Designing a nanobody against an anti-sigma factor antagonist from Eubacteriales

Target sequence, possibly one domain of the protein: MLELQTIVKGTDRMIELIGELDIATVDKFKTSVEEARQGATALILNMEKLSFVDSTGVGGLLNVIKSLKNDNIDVKIRNLSAEVYEVFDLLGLPMLLGREVFEQRE

Starting nanobody, numbered sequentially along the chain: QVQLVESGGGLVQPGGSLRLSCVDSRSLVSISVSNWYRQAPGKERELVAALFPLDLGFYADSVKGRFTISRDNAKNTVYLQMRDLKPEDTAVYYCNLILGRNFKLLPWGQGTQVTVSS

Here is the predicted structure of the unmutated complex.
């Protein structure tokens, strides 16, 4: 199950991801980003409460980030847990996305 | 057990093309993240391309626009199509699979040598 909460401040967006990003939830995530990106120049994905990802969920995340970058929206990933960060690192996300996408480690 | 076998490397002139293949005997390609890495002499192994489920391909900046990763699930094969090859692409190329839910990285194969030389 995935819950998504969007905080809007001017042209900045923060989306909190709560729960699991996987094959069952990736479409919900994509829909929430499409809604939140309207009028945005920056978007933060807060993953403090993201407890699980699978390869389909990660693929969807990459697709979303690529789309945001193509529209010149500054995207950052914040507050990854150690467990999820290890999965992202194994999959090479810092190299594929650029290390500047990853803000906070704690 | 699962074995990944890379092939298709060789000696090619600059501007040439090669297609690398990676065969997986256990039919895991369709449910995995498929990757190509390369390692040049004296350098660390680096990710070149990744193919996620739903055929979402991602590439290192150094090869973007020249390399294409793909798969044929019926043949349990992942491909790396390399075009406009440069001397900097000279390396041993390795594939691997990362299994979807448990993110298990399969053991590395022997790789296939690509040499780009005038």
């Amino acid at each position: 199950m995935l819950e998504l909460q969007t905080i809007v401040k001017g042209t900045d967006r923060m989306i909190e991801l709560i729960g699991e990003l996987d094959i069952a939830t990736v479409d919900k995530f994509k829909t929430s980003v499409e809604e939140a990106r309207q009028g945005a120049t920056a978007l933060i994905l807060n993953m403090e409460k993201l407890s699980f990802v699978d390869s389909t969920g990660v693929g969807g995340l990459l697709n979303v980030i690529k789309s945001l970058k193509n529209d010149n929206i500054d995207v950052k990933i914040r507050n990854l847990s150690a467990e999820v960060y290890e999965v992202f690192d194994l999959l090479g996300l810092p190299m594929l996305l650029g290390r500047e996408v990853f803000e906070q480690r704690e | 057990q699962v074995q990944l076998v890379e092939s298709g490397g060789g000696l090619v002139q600059p501007g040439g093309s090669l297609r690398l293949s990676c065969v997986d005997s256990r039919s895991l390609v369709s449910i995995s993240v498929s990757n190509w890495y390369r390692q040049a002499p004296g350098k660390e192994r680096e990710l070149v391309a990744a193919l996620f489920p739903l055929d979402l391909g991602f590439y290192a900046d150094s090869v973007k626009g020249r390399f294409t990763i793909s798969r044929d699930n019926a043949k349990n094969t992942v491909y790396l199509q390399m075009r406009d090859l440069k001397p900097e692409d000279t390396a041993v190329y390795y594939c691997n699979l990362i299994l979807g839910r448990n993110f298990k990285l399969l053991p590395w194969g022997q790789g296939t040598q690509v040499t780009v030389s005038s």

All structures and binding outcomes here are computed rather than measured, so experiments might show something different.

How does predicted binding shift, if at all, when the binder's Phe52, in CDR2, is swapped to Trp?

Result: It shifts downward. Trp keeps the position aromatic but adds bulk. Neither this variant nor the starting design settles into a reliable position on the target, so contacts cannot explain the loss. The start remains the running best.

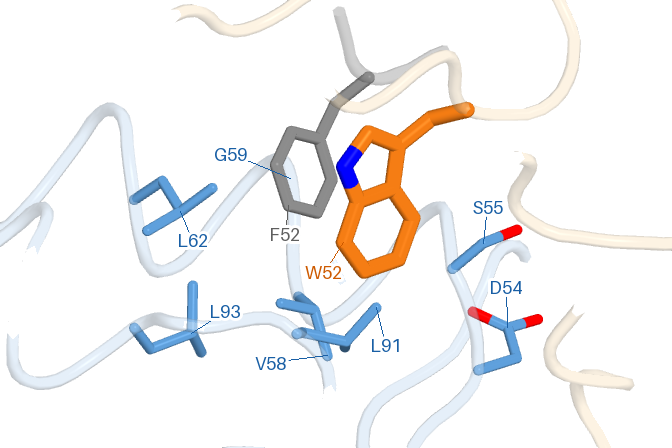
Phe52 to Trp near the target's Val58, Gly59, Leu62 and Leu91, with the old side chain gray, the new one orange and target residues blue. Dashes in these pictures mark polar contacts in a single prediction; the description keeps to bonds found in a majority of the models.

Do the binder swaps Val33 to Gly (CDR1), Phe58 to Met (CDR2), Gly100 to Lys and Phe103 to Leu (both CDR3) leave the target bound more firmly?

Result: No, less firmly, by prediction. Three hydrophobic side chains shrink or lose their rings, and a positive charge arrives. The placement stays uncertain, and no single swap can be blamed.

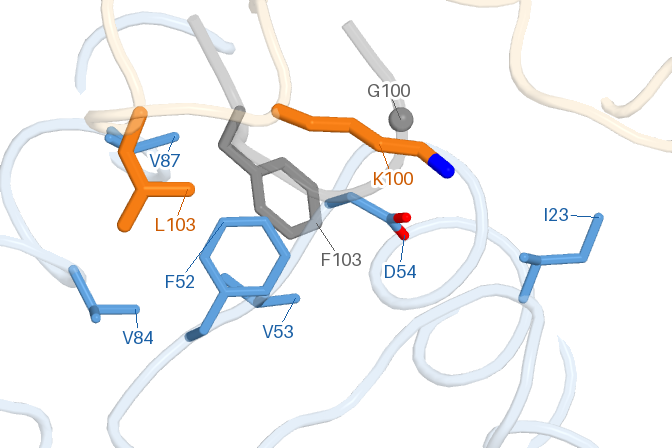
Phe103 to Leu and Gly100 to Lys near the target's Val53, Asp54 and Val87, with the old binder laid onto the new pose.

Does the variant with binder Phe52 to Leu outperform the running best?

Result: No, it is predicted to underperform. Both a larger and a smaller hydrophobic residue have now done worse than Phe. This suggests that shape matters here, though there are no dependable contacts to confirm it.

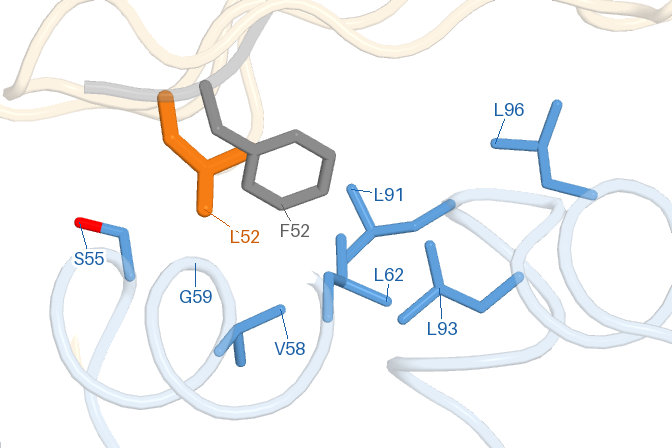
Phe52 to Leu near the target's Val58, Gly59, Leu62 and Leu91.

Does Phe103 to Leu, alone in the binder's CDR3, undermine modelled binding?

Result: No, it keeps pace, still without a clear placement. The earlier four-swap loss therefore probably comes from the other swaps or from their combination. With no gain, Phe103 stays.

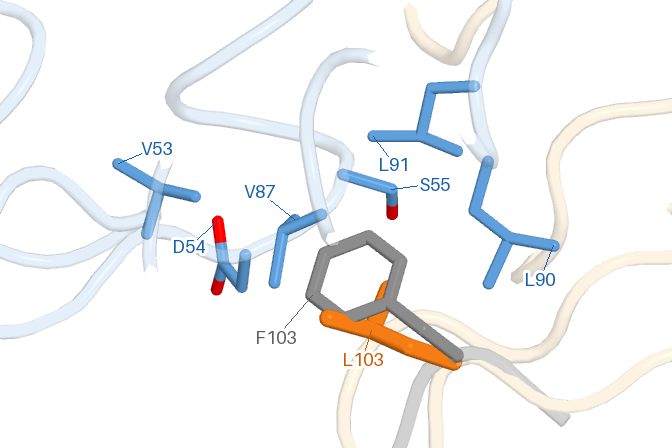
Phe103 to Leu near the target's Asp54, Ser55, Val87 and Leu91.

Could Gly57 to Gln, in CDR2, cost the binder some of its grip?

Result: No, the predicted grip stays about as before. Replacing Gly adds a side chain and restricts the backbone, but the binding arrangement remains unresolved, and the swap is not kept.

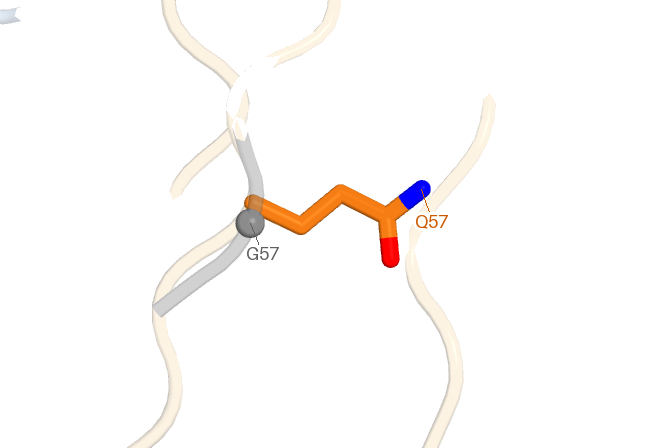
Gly57 to Gln, with no target residue close enough to draw.

Which way, if any, does computed binding move with Pro53 to Leu in the binder's CDR2?

Result: It moves downward. The ring of Pro constrains the backbone, so Leu may loosen a useful loop shape. That is only an inference, since neither version docks convincingly.

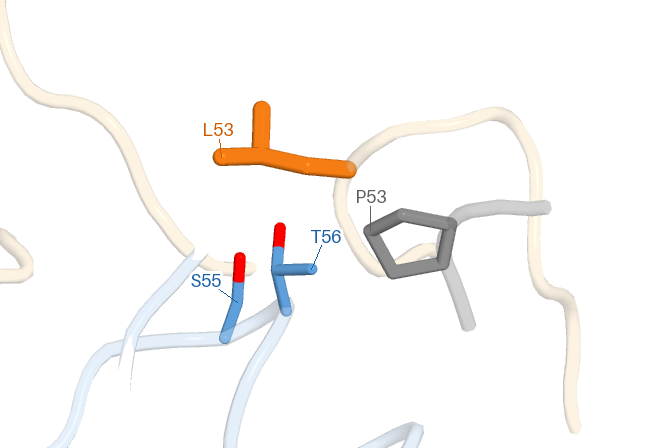
Pro53 to Leu near the target's Ser55 and Thr56.

Is the target held more firmly when the binder takes Pro53 to Thr and Tyr59 to Leu in CDR2, plus Arg101 to Ile and Phe103 to Glu in CDR3?

Result: No, the prediction is less firmly. Pro53 is lost again, while CDR3 gives up a positive charge and gains a negative one. Without trustworthy contacts, these effects cannot be separated.

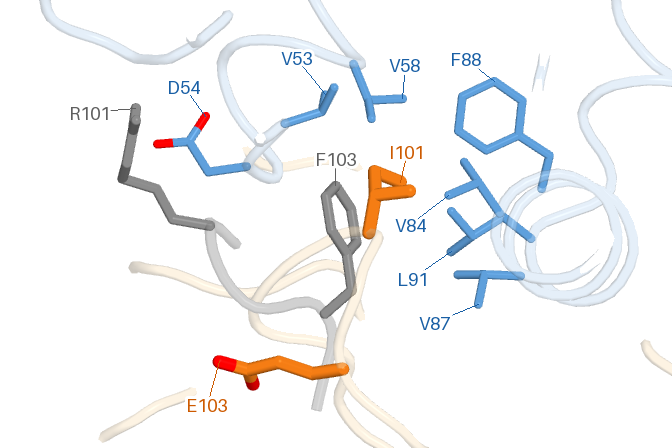
Arg101 to Ile and Phe103 to Glu near the target's Asp54, Val87, Phe88 and Leu91, with the old binder laid onto the new pose.

Does a variant with Ala50 to Ser and Tyr59 to Phe in the binder's CDR2, and Ile98 to Phe and Gly100 to Val in CDR3, outperform the running best?

Result: No, it underperforms in the model. Both CDR3 swaps add hydrophobic bulk, yet no definite interface emerges, and the cause of the loss is unclear.

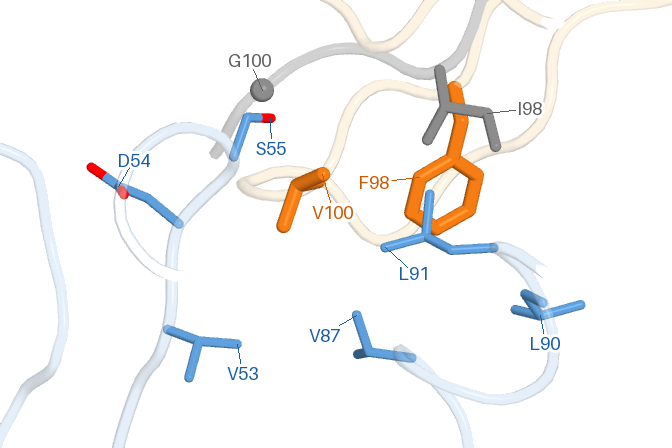
Gly100 to Val and Ile98 to Phe near the target's Ser55, Val87, Leu90 and Leu91.

Do the binder swaps Leu54 to Gly (CDR2) and Phe103 to Val (CDR3) undermine the running best?

Result: No, predicted binding keeps pace, and neither is kept. Trimming two large side chains makes little difference, but a design with no settled placement is a weak test of whether they matter.

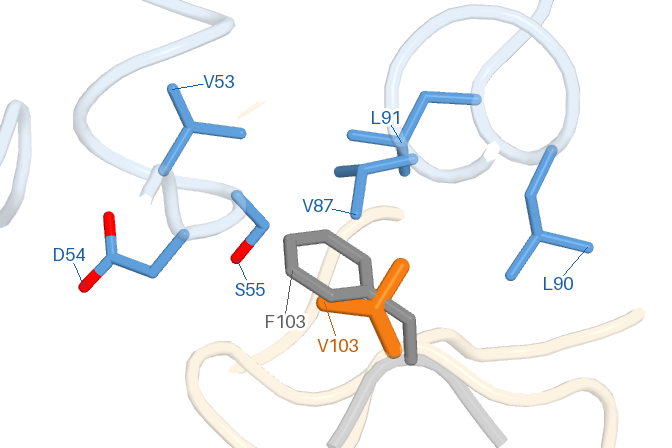
Phe103 to Val near the target's Asp54, Ser55, Val87 and Leu91.

Could Ile31 to Ser in CDR1, with Phe52 to Asn, Pro53 to Ser and Phe58 to Tyr in CDR2, cost the binder some grip?

Result: Yes, the modelled grip loosens. All four swaps add polarity, and two fall at positions where single swaps have already hurt. The docking remains too uncertain to say more.

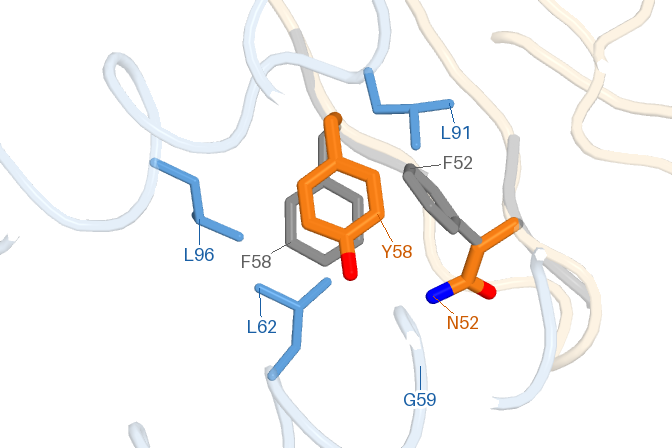
Phe58 to Tyr and Phe52 to Asn near the target's Gly59, Leu62, Leu91 and Leu96, with the old binder laid onto the new pose.

Does predicted binding shift with Tyr59 to Ile in the binder's CDR2?

Result: It doesn't shift appreciably. Losing the ring and its hydroxyl leaves the placement unresolved, and the starting design is still the running best.

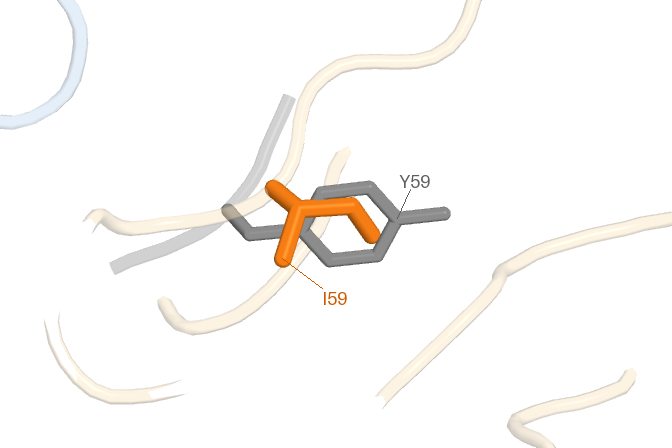
Tyr59 to Ile, with no target residue close enough to draw.

Does Gly100 to Thr, in the binder's CDR3, leave the target bound more firmly?

Result: Yes, far more firmly by prediction, and this variant becomes the running best. With Gly there was no reliable placement, whereas Thr100 now rests against the target's Ser55. A small side chain with a hydroxyl suits that small polar neighbor. The gain seems large for such a modest contact, so Thr may also steady the loop. Lys and Val appeared here only alongside other swaps, which prevents a clean comparison.

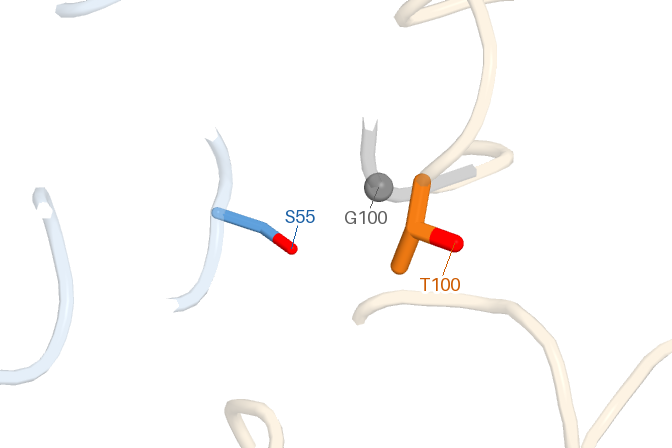
Gly100 to Thr beside the target's Ser55.

Does the variant with Val29 to Ile, in the binder's CDR1, outperform this running best?

Result: No, they are predicted to perform alike. Neither side chain keeps a lasting contact with the target, which probably explains why the extra carbon changes little. Val29 stays.

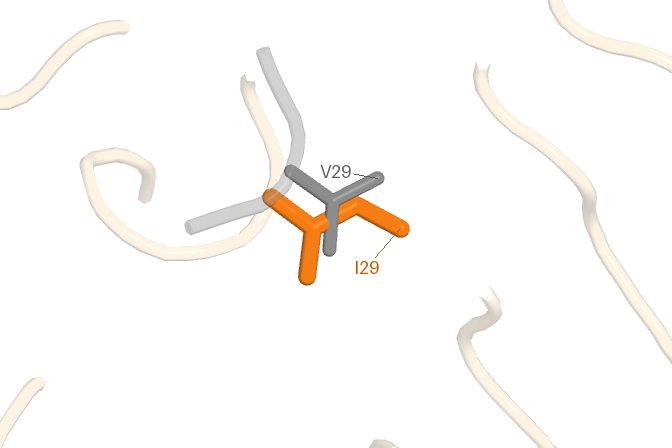
Val29 to Ile, with no target residue close enough to draw.

Do the binder swaps Leu28 to Phe (CDR1) and Thr100 to Ser (CDR3) undermine what the running best does well?

Result: No, they build on its predicted binding, and both are carried forward. Where Thr leaned against the target's Ser55, Ser100 forms a hydrogen bond to it. Position 28 has no consistent target contact as either Leu or Phe. The hydrogen bond is a plausible source of the gain, but an indirect effect of Phe28 cannot be excluded.

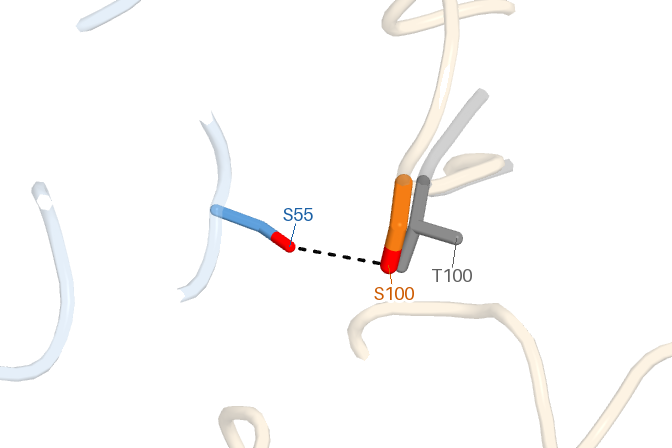
Thr100 to Ser beside the target's Ser55.

Could Ser34 to Pro in CDR1, with Ser100 to Thr, Asn102 to Pro and Leu105 to Arg in CDR3, cost the binder some grip?

Result: No, the predicted grip tightens, and all four enter the running best. Leu105 only grazed the target's Leu90, but Arg105 lies against it and hydrogen bonds to its backbone. Arg suits this spot because its long stem can cover a hydrophobic side chain while its tip reaches a backbone oxygen. The binder's framework residue Leu47 also gains contact with the target's Met95.

Back as Thr, position 100 only brushes Ser55, so the design can improve without that hydrogen bond. Positions 34 and 102 make no regular target contact before or after, though the prolines may stiffen the binder. No one swap can claim the gain.

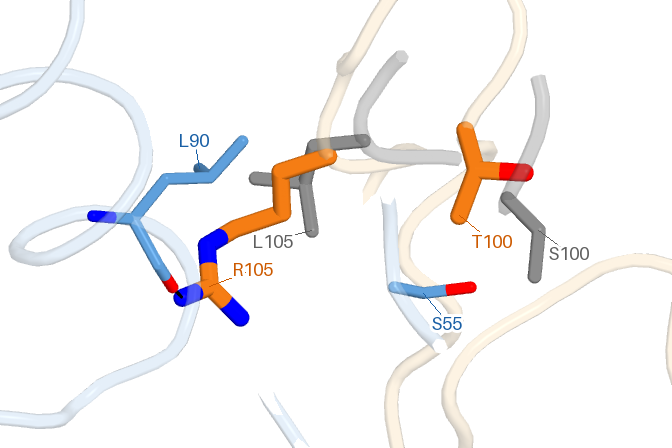
Leu105 to Arg and Ser100 to Thr with the target's Leu90 and Ser55.

How does computed binding shift, if at all, with Pro34 to Met in the binder's CDR1?

Result: It shifts downward, so Pro34 stays. Neither residue keeps in touch with the target, and the binder's Leu56 even gains a contact with the target's Gly59. Contacts thus do not explain the loss. The longer, more flexible Met may disturb the binder's own shape.

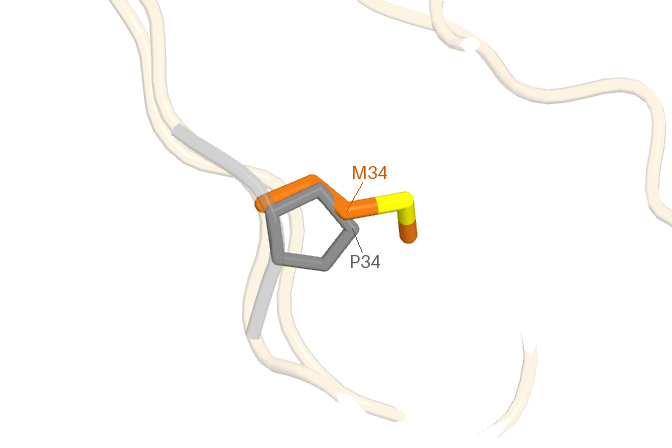
Pro34 to Met, with no target residue close enough to draw.

The overall best differs from the start by Leu28 to Phe, Ser34 to Pro, Gly100 to Thr, Asn102 to Pro and Leu105 to Arg. It is predicted to bind far better, with a confidently modelled interface.

Final sequence: QVQLVESGGGLVQPGGSLRLSCVDSRSFVSISVPNWYRQAPGKERELVAALFPLDLGFYADSVKGRFTISRDNAKNTVYLQMRDLKPEDTAVYYCNLILTRPFKRLPWGQGTQVTVSS

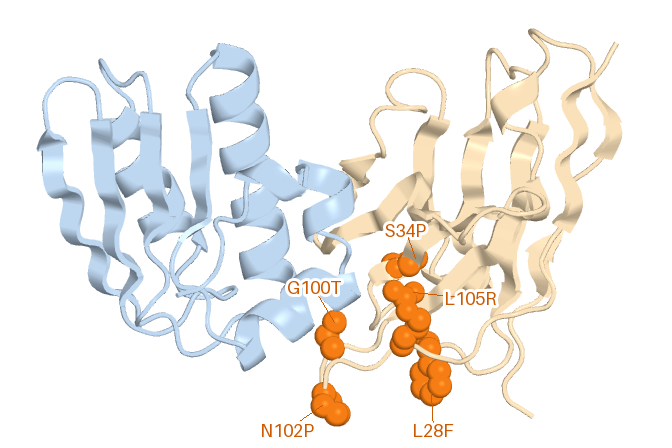
The whole final complex, with the target pale blue, the binder pale orange and the side chains that differ from the start as orange spheres.

The predictions favor hydrophobic side chains over this target's largely helical site, most of them present from the start. The binder's Phe52 covers the target's Val58, Gly59, Leu62 and Leu91, while binder Phe58 meets Leu62, Asn63, Lys66 and Leu96. Binder Phe103 lies against the target's Asp54, Ser55, Val87 and Leu91. Among the aliphatic binder residues, Val33 touches the target's Leu91, Ile98 touches Leu90 and Leu91, Leu47 covers Gly92, Met95 and Leu96, and Pro53 sits against Ser55 and Thr56.

Around that core, the predictions favor a small hydroxyl-bearing residue at binder position 100, beside the target's Ser55, with Gly to Thr the clearest single gain. They also support Arg105 reaching the backbone of the target's Leu90, although that swap was never tried alone. They disfavor Trp or Leu at binder position 52, Leu at 53 and Met at 34. The evidence at 52 and 53, like the apparent tolerance at 103, comes from designs without a reliable placement and deserves more caution.